Mutations in a minibinder against a Campylobacterales peptidase M23 domain-containing protein

The target was a peptidase M23 domain-containing protein from Campylobacterales.

Target sequence: MAPLEDFVVKRKFGNYIDPIYKIKIFNESVILSSNVPNAKVQNVLDGKVIYAKDTAVLEKVVIVENSYGIHTIYAHLSKIAPTIKVGEKIRKGYVIGRVEQDLTFEVTQKNYHIDPLELITVK

Starting binder sequence: SEEEEERIEREKTIAPILARLVYDKIIELREQLAKGESPALAFVNEETVNEKLEKIKSIMKKLAKATTLREVLAIKDELDELMQ

The predicted pose of the binder on its target:
């Protein structure tokens, strides 16, 4: 399951390009760009919400604790759904919020970064 | 207490995740400045971006060494301040 219904991949996992030189950049997340404005963002794995806050730097962020030491992170959200609260268990497909266009999406397992696209199907 | 132990574990899990996201965002903003783009965030200029980058690097190093609740909470407070 993908967190957006209709999207393109704007920034891939693992990109090492640094246009300023001397700094290797490893993209630990992907940026998915919705083809639909104000798109719903869906929870991709059954889990428990462990973080849901508005920040100036990252905008709105939700972190879900999943099975097998997996964590899924949704950042750059324009809205967090009002039913999303820390401690809430949410099923796959549950709407967690919205983005204006771009979603920052990250997956970790036991402190290892995983290519989020391996967790979801991109057509 | 049991509630405190749960809070410690949650903060220990969340802090490094957020720190990495903040680091990546600051690098992205610096890249935008180098290209001559005007990022939407109010704090963004070369001086403030570099200041935030040094702070987040320090935070990440401290998190790697932290072993107590007090250390984790203090570092998380620094991270929360940086994110504002």
């Amino acid at each position: 399951m993908a967190p957006l219904e209709d999207f393109v991949v704007k920034r891939k996992f693992g990109n090492y390009i640094d246009p300023i030189y001397k700094i290797k950049i490893f993209n630990e997340s992907v940026i998915l760009s919705s083809n639909v404005p104000n798109a719903k963002v869906q929870n991709v794995l059954d889990g428990k919400v462990i973080y849901a806050k508005d920040t100036a730097v990252l905008e709105k962020v939700v972190i879900v604790e999943n099975s097998y030491g997996i964590h899924t992170i949704y950042a750059h959200l324009s809205k967090i759904a009002p039913t999303i609260k820390v401690g809430e268990k949410i099923r796959k497909g549950y709407v967690i919020g919205r983005v204006e266009q771009d979603l920052t999406f990250e997956v970790t397992q036991k402190n290892y970064h995983i290519d989020p696209l391996e967790l979801i199907t991109v057509k | 207490s049991e509630e405190e132990e749960e809070r410690i574990e949650r903060e220990k899990t969340i802090a490094p995740i957020l720190a990495r996201l903040v680091y990546d965002k600051i690098i992205e903003l610096r890249e935008q400045l180098a290209k001559g783009e005007s990022p939407a965030l109010a704090f963004v200029n070369e001086e403030t971006v570099n200041e935030k980058l040094e702070k987040i690097k320090s935070i990440m190093k401290k998190l790697a060494k932290a072993t107590t609740l007090r250390e984790v909470l203090a570092i998380k407070d620094e991270l929360d301040e940086l994110m504002q």

All structures and binding effects described here were predicted by computation, and none was measured in an experiment.

1. The first design had proline in place of Ala42, a binder loop residue with no lasting contact with the target. The predicted effect was neutral, and the starting binder remained the template. Proline made no regular contact either, and the loop apparently accommodated its more restricted backbone.

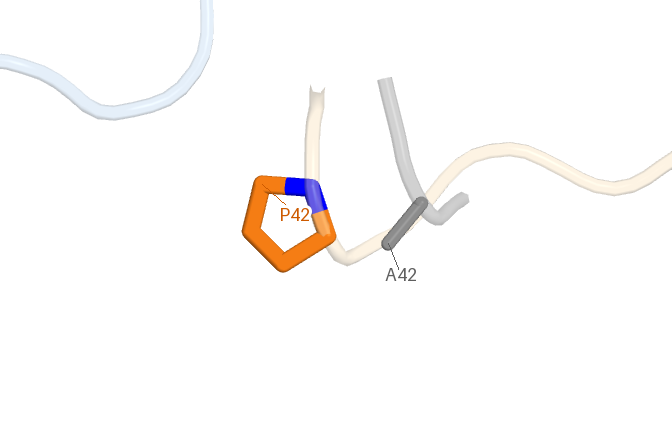
Proline in place of binder Ala42, with no target residue near enough to draw; close-ups show the old side chain in gray, the new one in orange and target residues in blue. In every panel, a dashed line is a polar contact in that particular model; some don't hold up in repeat predictions, and the text doesn't count them.

2. Threonine was put in place of Arg10, which lay in the binder's first helix against target Ile50. The calculation showed no clear preference, so arginine stayed. Threonine also reached Ile50, suggesting that this contact required neither a long side chain nor a positive charge.

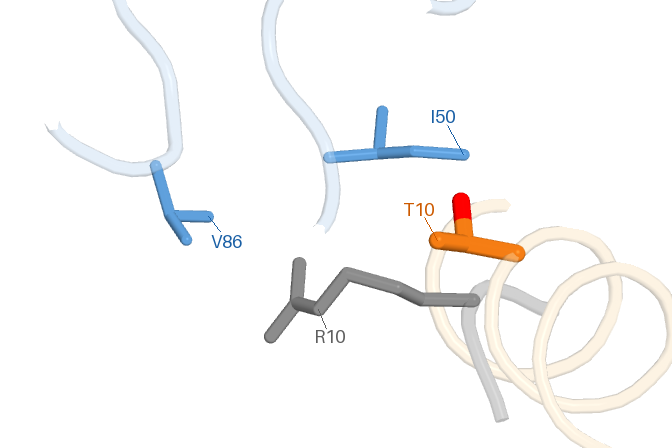
Threonine in place of binder Arg10, with target Ile50 and Val86.

3. This design carried aspartate in place of Val22, a first-helix residue resting on target Leu58. It was a much poorer predicted binder and was dropped. The complex could not be modelled reliably, so no new contacts could be assigned. A plausible cause was the high cost of stripping water from a carboxylate beside a hydrophobic side chain.

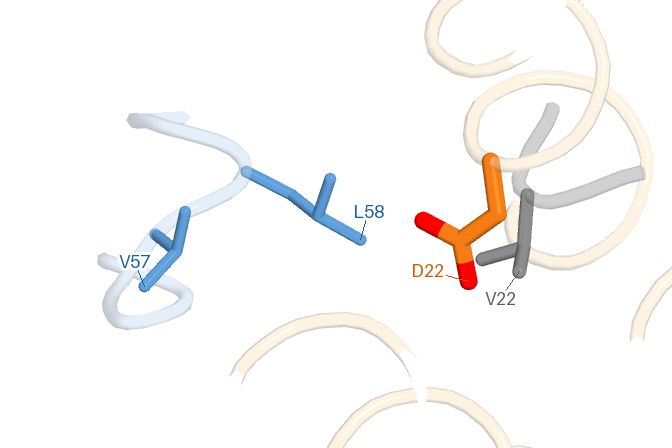
Aspartate in place of binder Val22, with target Val57 and Leu58.

4. Tryptophan was tried in place of Ile27, which only grazed target Ile25 from the first helix. The predicted effect was negligible, and the template was unchanged. Despite its size, the indole ring found no consistent partner on the target, and the original contact was probably too marginal to be missed.

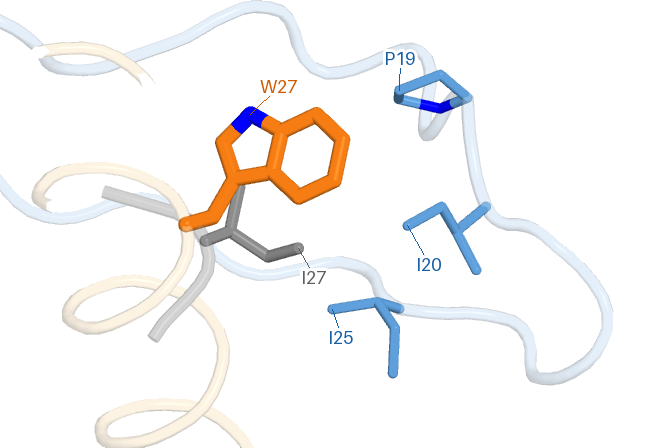
Tryptophan in place of binder Ile27, with target Pro19, Ile20 and Ile25.

5. Near the end of the binder's third helix, tyrosine was introduced in place of Met83. The methionine had nestled against target Thr55 and Leu58, while its backbone formed hydrogen bonds with the backbone of Ala56 and Val57. The calculation disfavored the mutation, and methionine was retained. Tyrosine touched Thr55 and Val57 but lost Leu58 and the hydrogen bonds. Its large, rigid ring may have fitted poorly against this target loop.

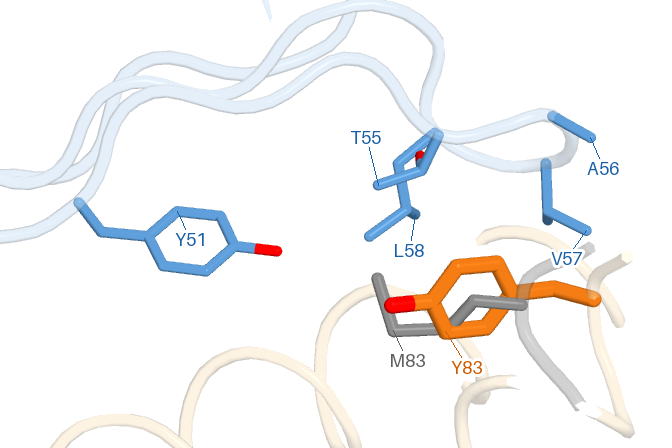
Tyrosine in place of binder Met83, with target Tyr51, Thr55, Ala56, Val57 and Leu58.

6. The next design had asparagine in place of Val22, the binder's neighbor to target Leu58. The predicted effect was negative, so valine stayed. Asparagine still met Leu58, but binder Met83 shifted onto Val57, losing its contacts with Thr55 and Leu58 and its backbone hydrogen bond to Val57. Even without a charge, a polar group seemed ill suited to this hydrophobic patch.

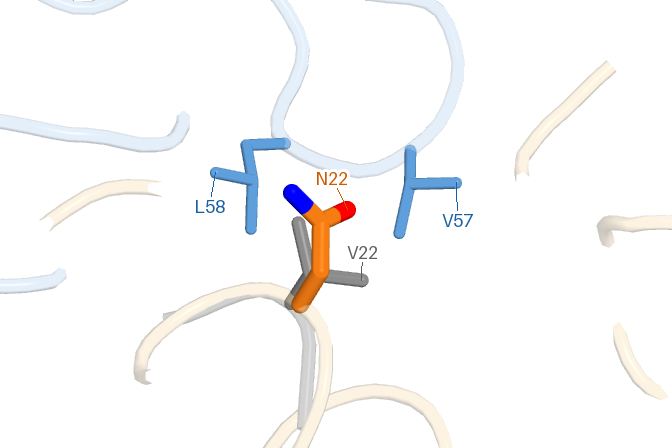
Asparagine in place of binder Val22, with target Val57 and Leu58.

7. Phenylalanine was placed in the first helix in place of Leu21, which also leaned on target Leu58. The design was about equal to the template as a predicted binder and was not adopted. The ring kept Leu58 and extended to Ile73, Ala75, Thr104 and Glu106 on the target's strands. There was evidently room for it, but the contacts did not explain why the wider reach brought no gain.

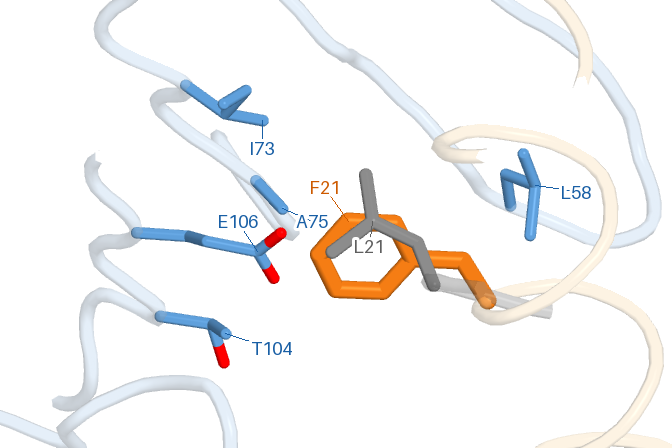
Phenylalanine in place of binder Leu21, with target Leu58, Ile73, Ala75, Thr104 and Glu106.

8. This design had histidine in place of Asp24, whose negative charge on the first helix sat close to those of target Glu28 and Glu106. It was favored by the calculation and became the template. Histidine formed hydrogen bonds with Glu28 and with the backbone of target Phe26. The gain probably came from both relieving the repulsion and supplying a ring able to pair with these polar groups.

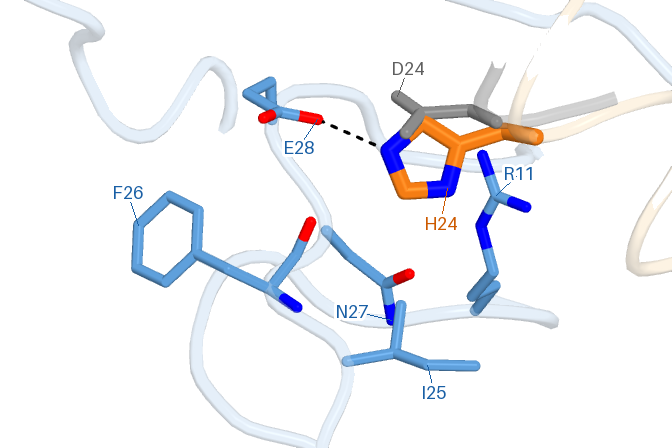
Histidine in place of binder Asp24, with target Arg11, Ile25, Phe26, Asn27 and Glu28.

9. Serine was tested in place of Val22, which in the new template contacted both Val57 and Leu58 of the target. The result was a poorer predicted binder, and the mutation was discarded. Serine merely brushed Leu58 and no longer reached Val57. Small and polar, it presumably could not cover the nonpolar surface that valine had buried.

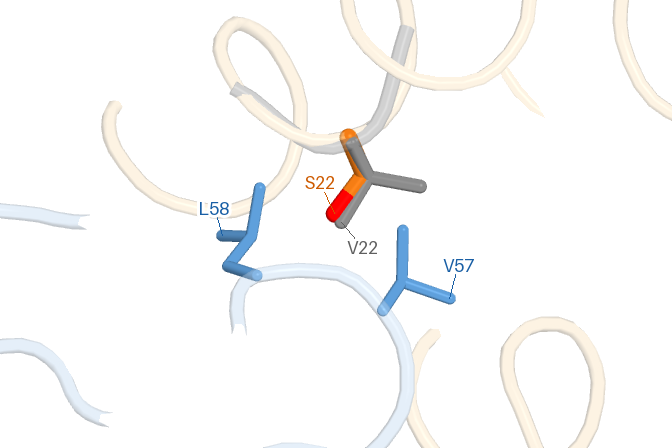
Serine in place of binder Val22, with target Val57 and Leu58.

10. In the binder's second helix, arginine was put in place of Lys61, which had no persistent contact with the target. The calculation was indifferent, and lysine was kept. Arginine likewise stayed clear of the target, as might be expected for an exchange of positive side chains away from the interface.

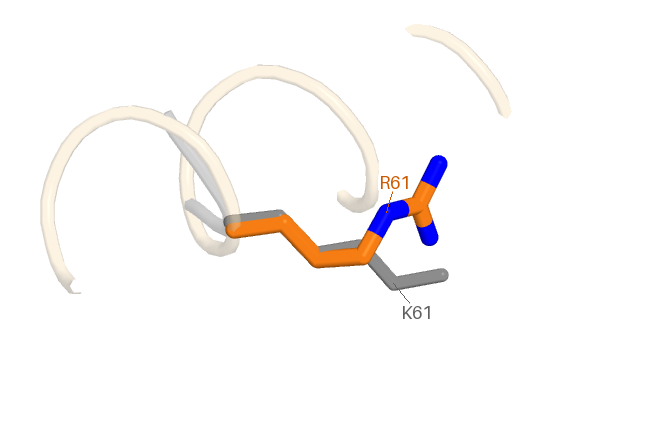
Arginine in place of binder Lys61, with no target residue near enough to draw.

11. Glutamine was introduced in place of Arg10, which by now made only glancing contact with target Ile50. The predicted effect was positive, and this design became the template, with His24 carried along. Glutamine settled more fully against Ile50. Threonine had also been uncharged and had touched Ile50 without benefit, so glutamine's length and shape may have mattered, though the contacts alone did not account for the difference.

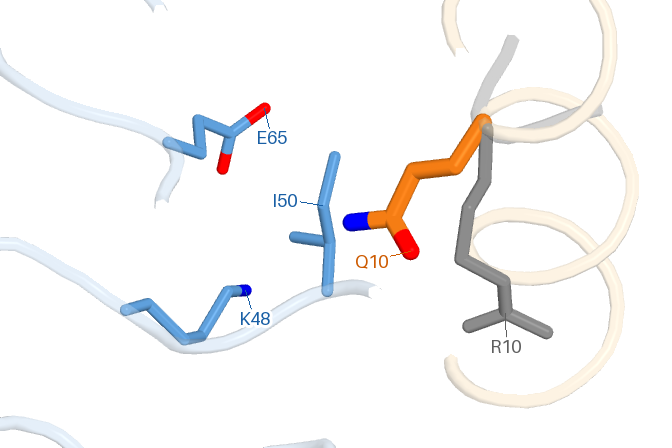
Glutamine in place of binder Arg10, with target Lys48, Ile50 and Glu65.

12. This design had isoleucine in place of Leu18, a first-helix residue lying against target Tyr51. The calculation disfavored it, and leucine remained. Isoleucine preserved the Tyr51 contact, but binder Val22, one helical turn away, lost touch with target Val57. The two isomers are similarly hydrophobic, so shape was the likely cause: a branch nearer the backbone may have altered how the helix sat.

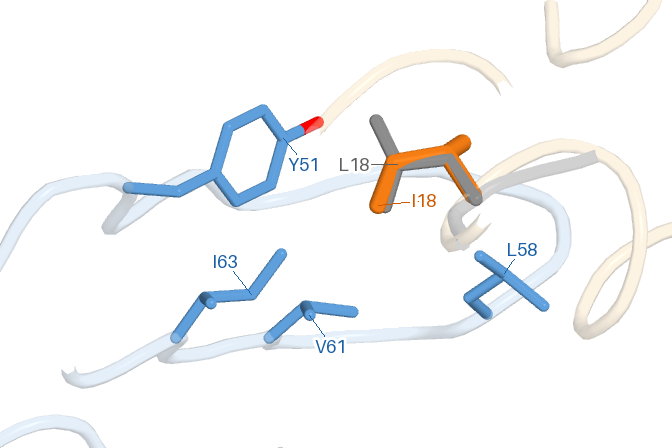
Isoleucine in place of binder Leu18, with target Tyr51, Leu58, Val61 and Ile63.

13. Tyrosine was tried in place of His24, the binder residue hydrogen-bonded to target Glu28 and the Phe26 backbone. The predicted effect was negative, so histidine was retained. Tyrosine made no stable contact with the target. Elsewhere along the helix, binder Ile14, Arg30 and Ala34 parted from target Ile63, Tyr21 and Ile20, respectively. The longer side chain probably could not reproduce histidine's hydrogen-bond geometry, which suggested that the site called for more than an aromatic ring.

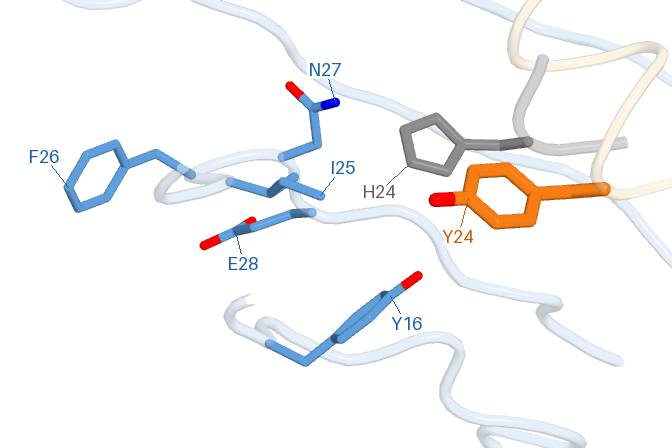
Tyrosine in place of binder His24, with target Tyr16, Ile25, Phe26, Asn27 and Glu28.

14. Farther along the first helix, asparagine was put in place of Glu31, which pressed against target Asp18 although both were negatively charged. This design was a better predicted binder and became the template, keeping Gln10 and His24. Asparagine hydrogen-bonded to Asp18 and lay against target Ile20 and Tyr21. The shorter, neutral amide apparently turned a repulsive neighbor into a partner while fitting the adjacent loop.

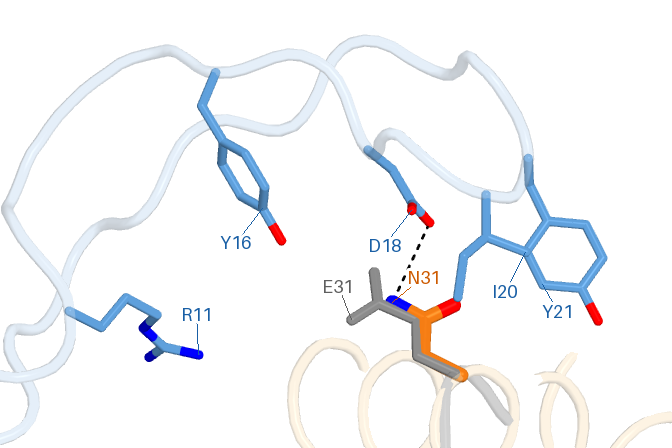
Asparagine in place of binder Glu31, with target Arg11, Tyr16, Asp18, Ile20 and Tyr21.

15. The next design had glutamine in place of Val22, still in contact with target Val57 and Leu58. It was disfavored by the calculation and set aside. Glutamine kept both contacts, and new ones appeared between binder Ile27 and target Ile25, and from binder Leu41 and Met83 to Val57. However, Met83 lost Thr55 and its backbone hydrogen bonds to Ala56 and Val57. As with the other polar replacements, the likely difficulty was a water-seeking group on a hydrophobic patch, which additional contacts did not offset.

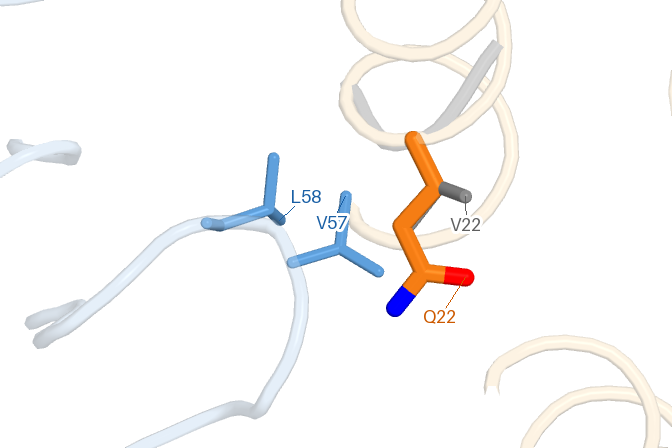
Glutamine in place of binder Val22, with target Val57 and Leu58.

16. Proline was introduced in place of Met83, which lay against target Thr55 and Leu58 and was hydrogen-bonded through its backbone to Ala56 and Val57. The predicted effect was neutral, and the template stood. Proline gave up those interactions and rested against Ala56 and Val57 instead, while binder Leu41 also reached Val57. This compact nonpolar arrangement may have compensated, implying that the hydrogen bonds were replaceable.

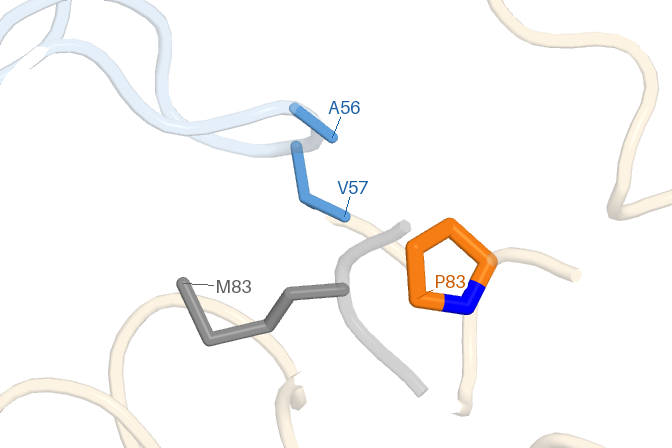
Proline in place of binder Met83, with target Ala56 and Val57 and the old binder superimposed on the new pose.

The best design overall was design 14, with glutamine in place of Arg10, histidine in place of Asp24 and asparagine in place of Glu31. It was a much better predicted binder than the starting protein, and its interface was modelled with confidence.

Final binder sequence: SEEEEERIEQEKTIAPILARLVYHKIIELRNQLAKGESPALAFVNEETVNEKLEKIKSIMKKLAKATTLREVLAIKDELDELMQ

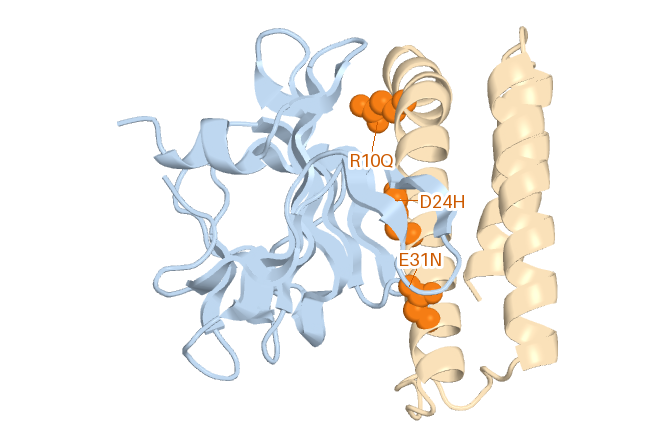
The whole final complex, with the target in pale blue, the binder in pale orange and the side chains that differ from the start as orange spheres.

For this target, the predictions favored a long first helix presenting hydrophobic side chains. Binder Ile14 and Leu18 met target Tyr51, Ile14 also met Ile50, Ile17 met Ile73, and Leu21 and Val22 met Leu58. Of these, Ile14 and Ile17 were never varied. Valine was preferred at position 22 over every polar residue tried, especially aspartate, and leucine was preferred over isoleucine at 18. Position 21 accepted leucine or phenylalanine. In the third helix, position 83 accepted methionine or proline against the target loop from Thr55 to Leu58, whereas tyrosine was disfavored.

At the polar sites, the predictions favored hydrogen-bonding side chains of suitable size: histidine at binder position 24 for target Glu28 and the Phe26 backbone, and asparagine at 31 for Asp18. Binder Arg20, also never varied, formed a salt bridge with target Glu106, and glutamine was the preferred residue at 10, beside Ile50. Mutations at 27, 42 and 61 offered no predicted gain. The features to avoid, by these calculations, were acidic residues facing the target's carboxylates at 24 and 31, tyrosine at 24, and polar or charged groups at 22.